The starting design is a nanobody of 112 residues, modelled against a largely helical face of its target, an ArsR family transcriptional regulator from Geovibrionaceae.

Target sequence: MENKVDVFKALGDNNRLRILSMLNVRELCVCEINAVLKVSMSTISSHLKILRNAGLVTSRKDGRWIIYRLETSNGERAALIRQSLGFIAEEQDIKDDLKKLGTVSPENCSTV

Starting nanobody: EVQLVESGGGLVQAGGSLRLSCVASGITISNKHMAWYRQPPGNERDWVATIVDDEGNYADSVKGRFTVSRDNAKNTLYLQMNSLEPEDTATYYCWDFYNMIWGQGTLVTVSS

The predicted pose of the binder on its target:
Amino acid sequence: MENKVDVFKALGDNNRLRILSMLNVRELCVCEINAVLKVSMSTISSHLKILRNAGLVTSRKDGRWIIYRLETSNGERAALIRQSLGFIAEEQDIKDDLKKLGTVSPENCSTV
Amino acid sequence: EVQLVESGGGLVQAGGSLRLSCVASGITISNKHMAWYRQPPGNERDWVATIVDDEGNYADSVKGRFTVSRDNAKNTLYLQMNSLEPEDTATYYCWDFYNMIWGQGTLVTVSS
């Protein structure tokens, strides 16, 4: 039961739900997530670690970028994620985040 | 029962235009987030556009050429595609974030 409790704990945060809602649209690099959420990179990294450890997201390297996407290989977790995201889809914060996804890309947020 | 039915695809020469339709049944789309995705031959499904509060948001590759809209009276989502390029060749899908369903898709082929 502890592994399943970790899923529910991971869903119990405003920023983590926003991250998941954005990843439901498309995969994103960390800097794109930062550009939308506008919280510190260390805060984003902590949230992504919690989500990854709960089996809700996965990552890969693509050249110099680390790209995150929803983990969909487990049908029970995928259904829980999508039901949770459907529950919050009309929240203003979620709408605002989704509107910003057209303005960010790895190229325009990766200036270092 | 919820269904999304895409239509309007076909063969078009580069520089041409098409309008895709997605007719929804079993749900009302007038106040929902809806999206278009496309799957190029042999590739994964890519995000194209999202409509949120009647505001369109676009992938960089289609920005300025494609317009997402809806007709609430017909319960239909549209994708107007102008200045089509061979790289736009794909099966196009509409997506409902709330019920998490895909339509069957409509094939667009852009010839050079």
């Amino acid at each position: 039961m502890e592994n399943k409790v970790d899923v529910f704990k991971a869903l119990g945060d405003n920023n983590r739900l926003r991250i998941l809602s954005m990843l439901n649209v498309r995969e994103l690099c960390v800097c794109e997530i930062n550009a939308v959420l506008k919280v510190s990179m260390s805060t984003i990294s902590s949230h992504l670690k919690i989500l990854r450890n709960a089996g809700l997201v996965t990552s890969r390297k693509d050249g110099r970028w680390i790209i995150y996407r929803l983990e969909t290989s487990n049908g029970e977790r995928a259904a829980l994620i999508r039901q949770s995201l459907g529950f919050i889809a009309e929240e203003q914060d979620i709408k605002d985040d989704l509107k910003k996804l057209g303005t960010v890309s790895p190229e325009n947020c990766s200036t270092v | 029962e919820v269904q999304l039915v895409e239509s309007g695809g076909g063969l078009v020469q580069a520089g041409g235009s098409l309008r895709l339709s997605c007719v929804a049944s079993g749900i009302t789309i007038s106040n929902k987030h809806m999206a278009w995705y496309r799957q190029p031959p042999g590739n994964e499904r890519d995000w194209v556009a999202t409509i949120v509060d009647d505001e369109g948001n676009y992938a960089d590759s289609v920005k300025g050429r494609f317009t997402v809209s809806r007709d609430n009276a017909k319960n239909t989502l549209y994708l107007q595609m102008n200045s089509l390029e061979p790289e736009d060749t794909a099966t196009y899908y509409c997506w409902d974030f709330y019920n998490m369903i895909w339509g069957q898709g409509t094939l667009v082929t852009v010839s050079s």

Residues are numbered sequentially along each chain, not by an antibody scheme. The nanobody uses its three binding loops, CDR1 to CDR3, and part of its framework. CDR1 and CDR2 lie along the target helix bearing K95, L98 and K99, while CDR3 reaches the target's V25, R82, A89 and E90. In the framework, Y37 and W47 meet target V25, and E44 forms a salt bridge with target R69.

All structures and binding changes here are computed, not observed in experiments. Each mutant is made from, and compared with, the current lead, which at first is the starting design.

Is predicted binding gained or reduced with H33Y?

Prediction: Reduced, by a wide margin. In CDR1, H33 hydrogen bonds to the backbone of target A89 and rests against A89, K95 and L98. The mutant has no reliable docked position. The longer tyrosine probably cannot make the same bond in the same space.

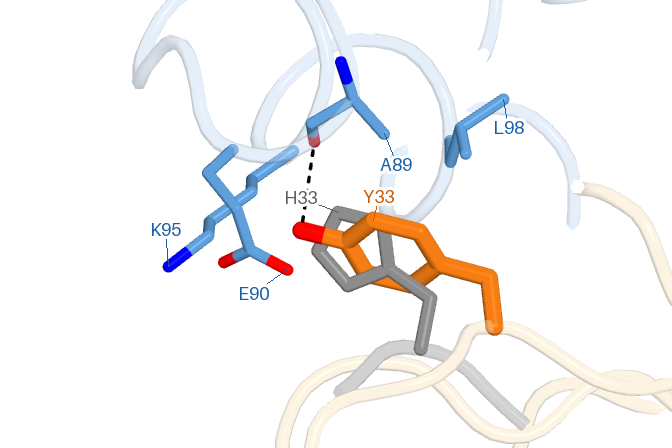
H33Y near target A89, E90, K95 and L98, with the old side chain gray, the new one orange and target residues blue. In every panel, a dashed line is a polar contact in that particular model; only those that persist from model to model count as bonds in the text.

In the model, does the D53L mutant hold onto the target as well as the current lead?

Prediction: No, it holds on far less well. D53, in CDR2, forms salt bridges with the target's K95 and K99. Leucine is similar in size but uncharged, and the mutant cannot be placed with confidence, which suggests that the charge matters.

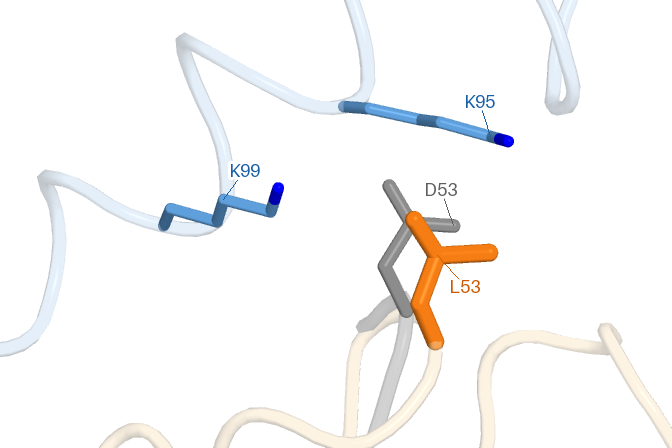
D53L laid onto the earlier design's pose, near target K95 and K99.

Up, down or flat: how does D53Y affect computed binding?

Prediction: Down, sharply. An aromatic ring can lie along a lysine side chain, but tyrosine cannot replace the two salt bridges. Again no dependable pose emerges, consistent with a need for an acid here.

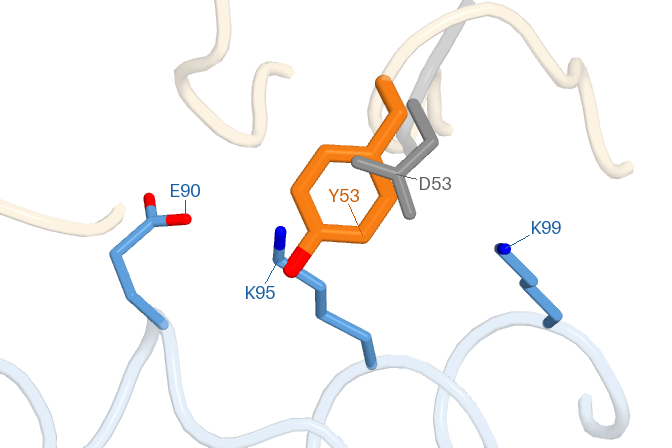
D53Y laid onto the earlier design's pose, near target E90, K95 and K99.

Is T50P tolerated without loss of predicted affinity?

Prediction: Yes, and affinity even improves. T50, in CDR2, only grazes target V25, whereas proline packs against it. Elsewhere, the binder's V52 gains contact with target L98, and its F97 with target S21 and A89. In this setting the nonpolar ring may help the interface settle more closely. This mutant becomes the current lead.

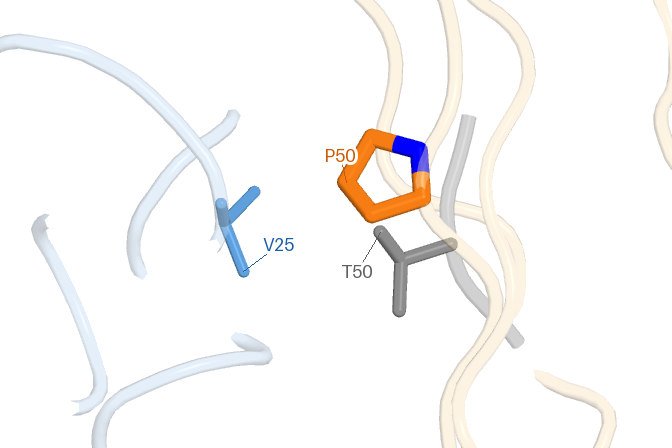
T50P beside target V25.

Is the N99Y mutant predicted to bind more strongly?

Prediction: No, it appears to bind far more weakly. N99, in CDR3, just brushes target R82, and the mutant has no trustworthy pose. Losing so faint a contact does not explain the drop; a bulky ring may disturb the loop itself.

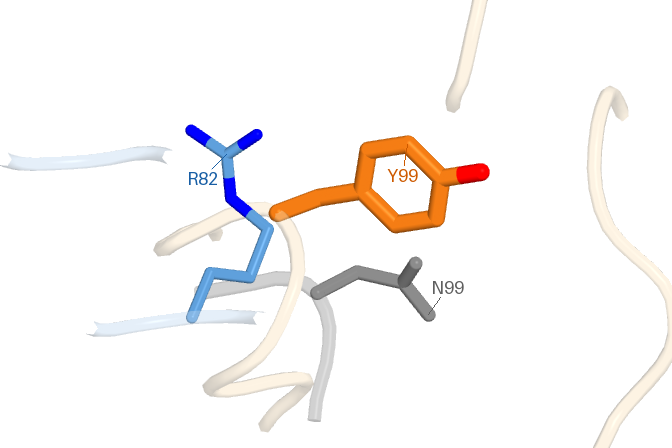
N99Y beside target R82.

Going by the model, should Y98E be a priority when choosing which binders to make?

Prediction: No, deprioritize it; binding falls steeply. Y98, in CDR3, lies against target A89 and hydrogen bonds to target E90. Glutamate gives up the ring and would bring a negative charge toward another, a likely reason that the mutant fails to dock convincingly.

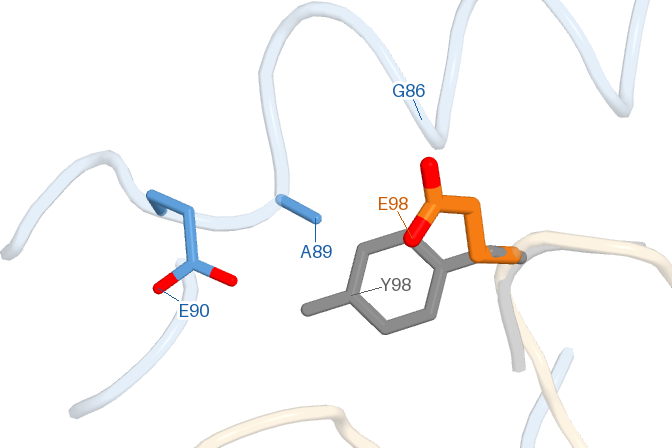
Y98E laid onto the earlier design's pose, near target G86, A89 and E90.

Does W95L raise or reduce predicted binding?

Prediction: It greatly reduces it. W95, at the base of CDR3, packs against target N24. With leucine, the binder's placement becomes uncertain. The smaller side chain may fall short of N24 or give the loop less support.

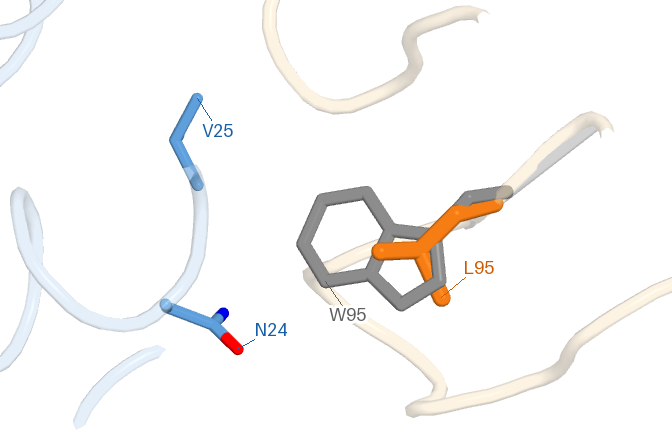
W95L laid onto the earlier design's pose, near target N24 and V25.

Is the F97K mutant expected to keep its grip on the target?

Prediction: No, its grip is much weaker. In the current lead, F97 of CDR3 nestles among the target's S21, N24, V25, L85, A89 and L98, and its backbone hydrogen bonds to N24. Lysine yields no credible pose, probably because it would bury a charge in this mostly nonpolar pocket.

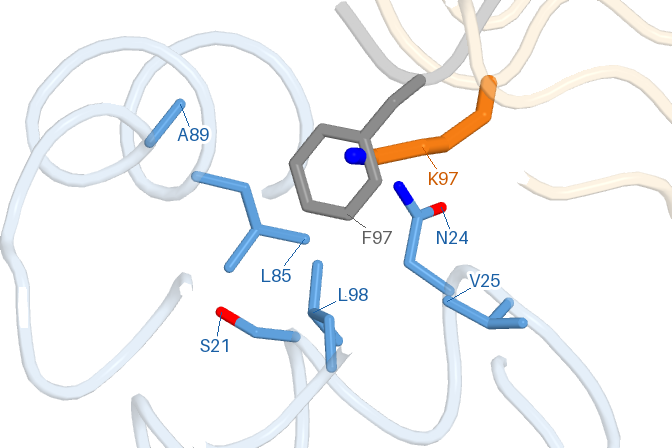
F97K among target S21, N24, V25, L85, A89 and L98.

Does V52Q send computed binding up, down or neither?

Prediction: Down, a long way. V52, in CDR2, sits against target L98 and the side chains of K95 and K99, whose hydrocarbon stems suit a compact nonpolar neighbor. Glutamine is longer and polar, which may be why no clear binding mode is found.

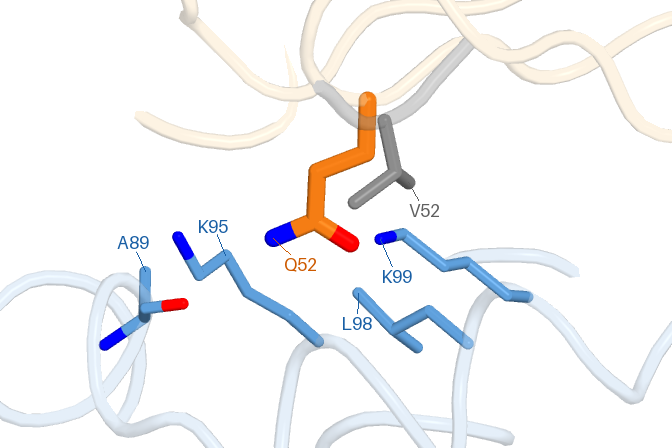
V52Q laid onto the earlier design's pose, near target A89, K95, L98 and K99.

Can the binder take N99W without losing predicted affinity?

Prediction: No, much affinity is lost. Tryptophan could in principle stack on target R82, which N99 scarcely reaches, but the mutant has no reliable pose. As with tyrosine, the contacts give no clear cause, though bulk is a shared suspect.

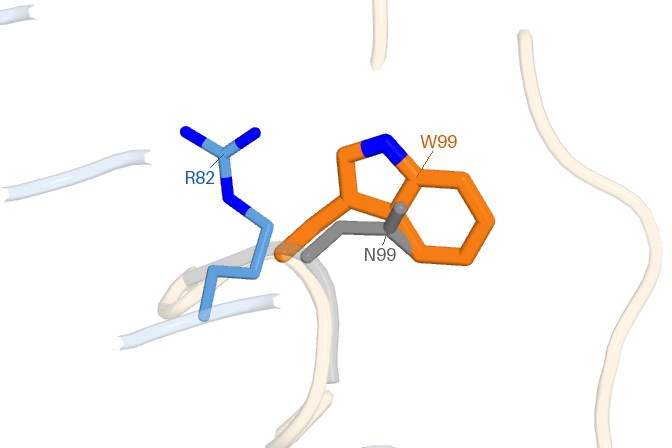
N99W beside target R82.

Does the model have Y98F binding the target more strongly?

Prediction: No, it appears far weaker. Phenylalanine keeps the ring that meets target A89 and removes only the hydroxyl, yet the mutant cannot be docked with confidence. Together with Y98E, this points to the hydrogen bond to target E90 as important.

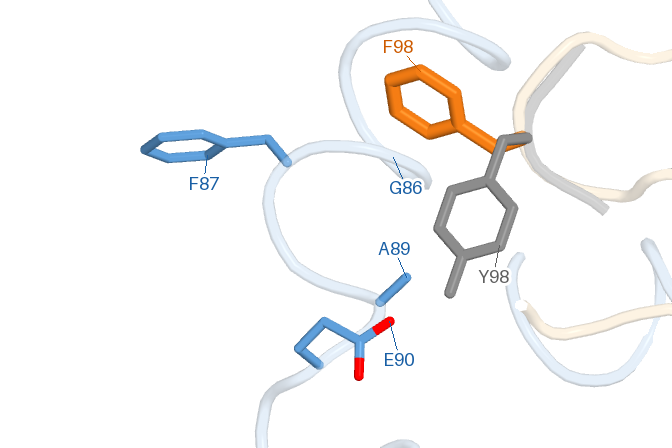
Y98F laid onto the earlier design's pose, near target G86, F87, A89 and E90.

On predicted binding, does F97Y deserve priority?

Prediction: Yes, prioritize it; binding rises. Like phenylalanine, tyrosine packs against target N24, V25, A89 and L98 and keeps the backbone bond to N24. It loses contact with L85 but now hydrogen bonds to the backbone of target S21, while the binder's W95 gains a bond to the backbone of N24. The pocket seems to reward a ring with a polar tip. The current lead now carries T50P/F97Y.

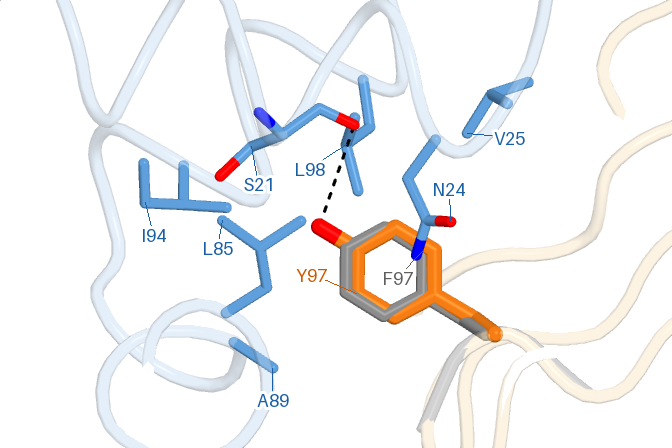
F97Y among target S21, N24, V25, L85, A89, I94 and L98.

Is computed binding gained or reduced with S30K?

Prediction: Neither; it is about the same. Neither serine nor lysine at this CDR1 position makes a lasting contact with the target, so the added charge presumably faces solvent. The mutation is not carried forward.

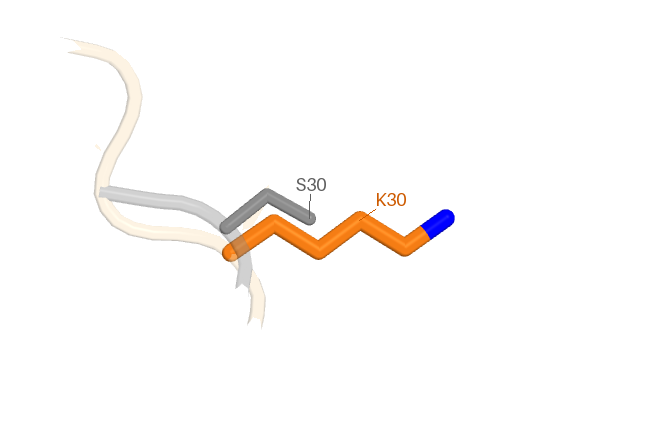
S30K, with no target residue close enough to be drawn.

With Y97 now in place, is an N99Y mutant expected to hold on as well as the current lead?

Prediction: No, it holds on far less well. This time there is a pose to inspect, and tyrosine merely skims target R82, as asparagine does. The binder's Y97 adds a hydrogen bond to target S21, but its V52 loses target L98, and its W95 trades the bond to target N24 for simple packing. The cost may therefore be indirect, arising from shifts elsewhere in the interface.

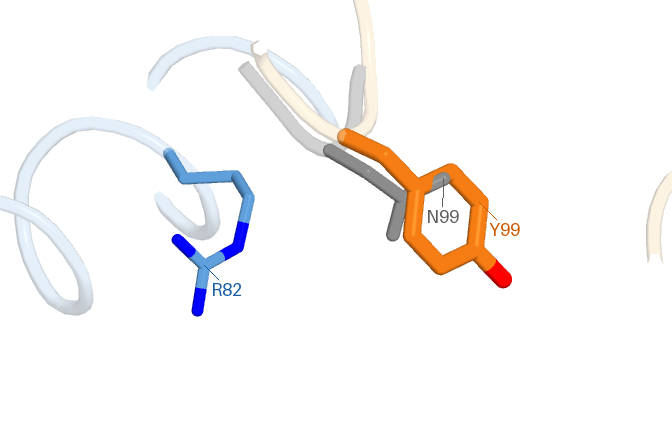
N99Y next to target R82.

Up, down or flat: what does the reversion P50T do to predicted binding?

Prediction: Up. Threonine now packs against target V25 just as proline does, and framework W47 regains contact with target V25 and L101. Proline is favored alongside F97 but threonine alongside Y97, so the preference appears to depend on context, for reasons the contacts only partly reveal. The current lead returns to T50 and keeps Y97.

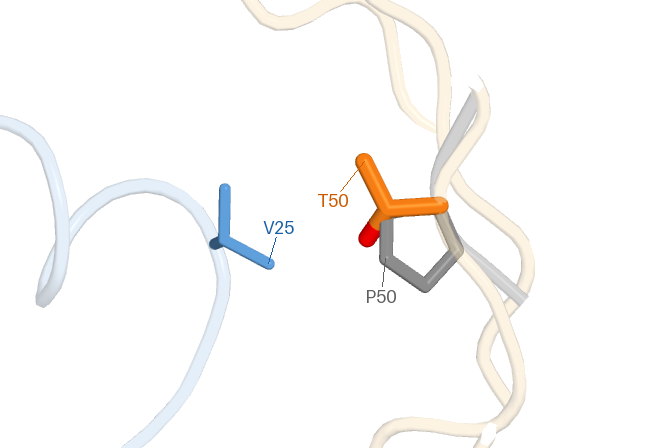
P50T beside target V25.

Is H33D tolerated without loss of modelled affinity?

Prediction: No, affinity drops heavily. H33 still bonds to the backbone of target A89 and leans on K95 and L98, while the mutant has no dependable pose. Aspartate might seem suited to K95, but it lacks the ring and cannot donate a hydrogen bond to a backbone carbonyl. With tyrosine also disfavored, histidine's particular shape and bonding seem to matter.

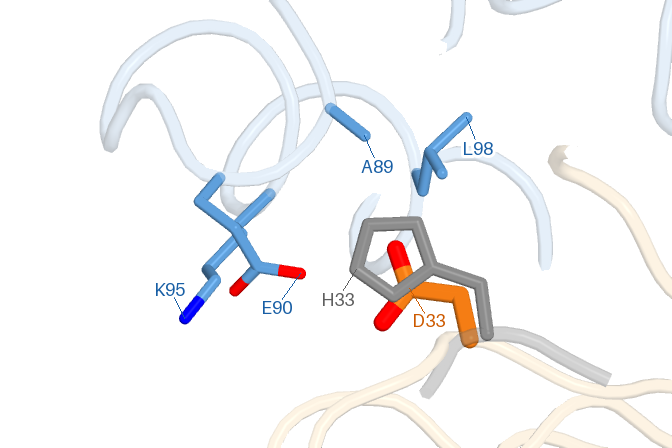
H33D near target A89, E90, K95 and L98.

Is the Y97H mutant predicted to bind more strongly?

Prediction: No, it appears to bind much more weakly, and its placement is uncertain. Histidine is smaller and more polar than tyrosine. It probably cannot reach the backbone of target S21 and fills the space among V25, A89 and L98 less well.

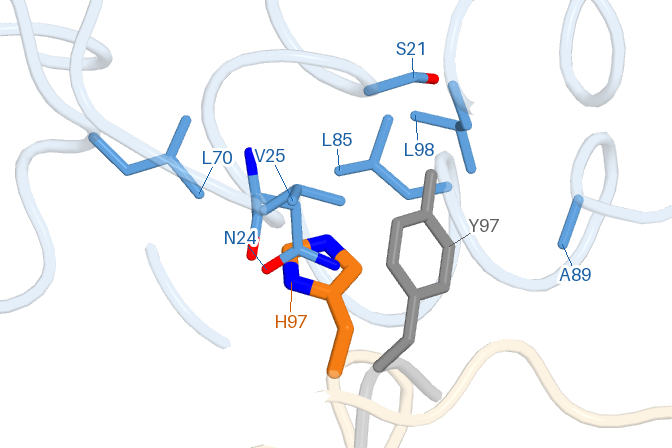
Y97H laid onto the earlier design's pose, near target S21, N24, V25, L70, L85, A89 and L98.

The best design overall differs from the start by F97Y alone, since position 50 is threonine again. It has a confidently modelled interface and is predicted to bind far better than the starting nanobody.

Final nanobody: EVQLVESGGGLVQAGGSLRLSCVASGITISNKHMAWYRQPPGNERDWVATIVDDEGNYADSVKGRFTVSRDNAKNTLYLQMNSLEPEDTATYYCWDYYNMIWGQGTLVTVSS

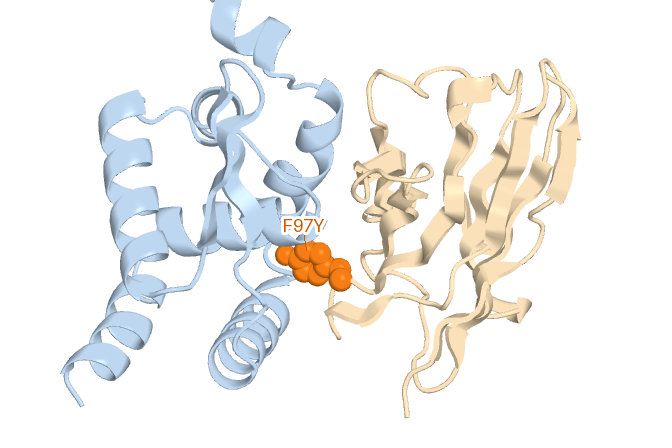
The whole final complex, with the target pale blue, the binder pale orange and the side chain that differs from the start as orange spheres.

Against this target, the predictions favor a large aromatic ring at binder position 97, ideally tyrosine, to fill the pocket by target V25, A89 and L98 and bond to the backbone of S21. Nearby, they favor W95 against target N24 and Y98 with its hydroxyl available to target E90. Along the target's lysine-bearing helix, they favor histidine at binder position 33, a compact nonpolar residue at 52 and an acid at 53 to pair with K95 and K99. Position 50 is best judged in context, with threonine preferred once Y97 is present, and position 30 accepts lysine without benefit. Framework contacts from Y37, E44, W47 and K63 are also present in the final model, though no mutant tests them.

The predictions argue against a charged or smaller polar side chain at 97, an acid facing target E90, removing the charge at 53 or the hydroxyl at 98, and bulky aromatics at 99, even though asparagine there hardly meets the target.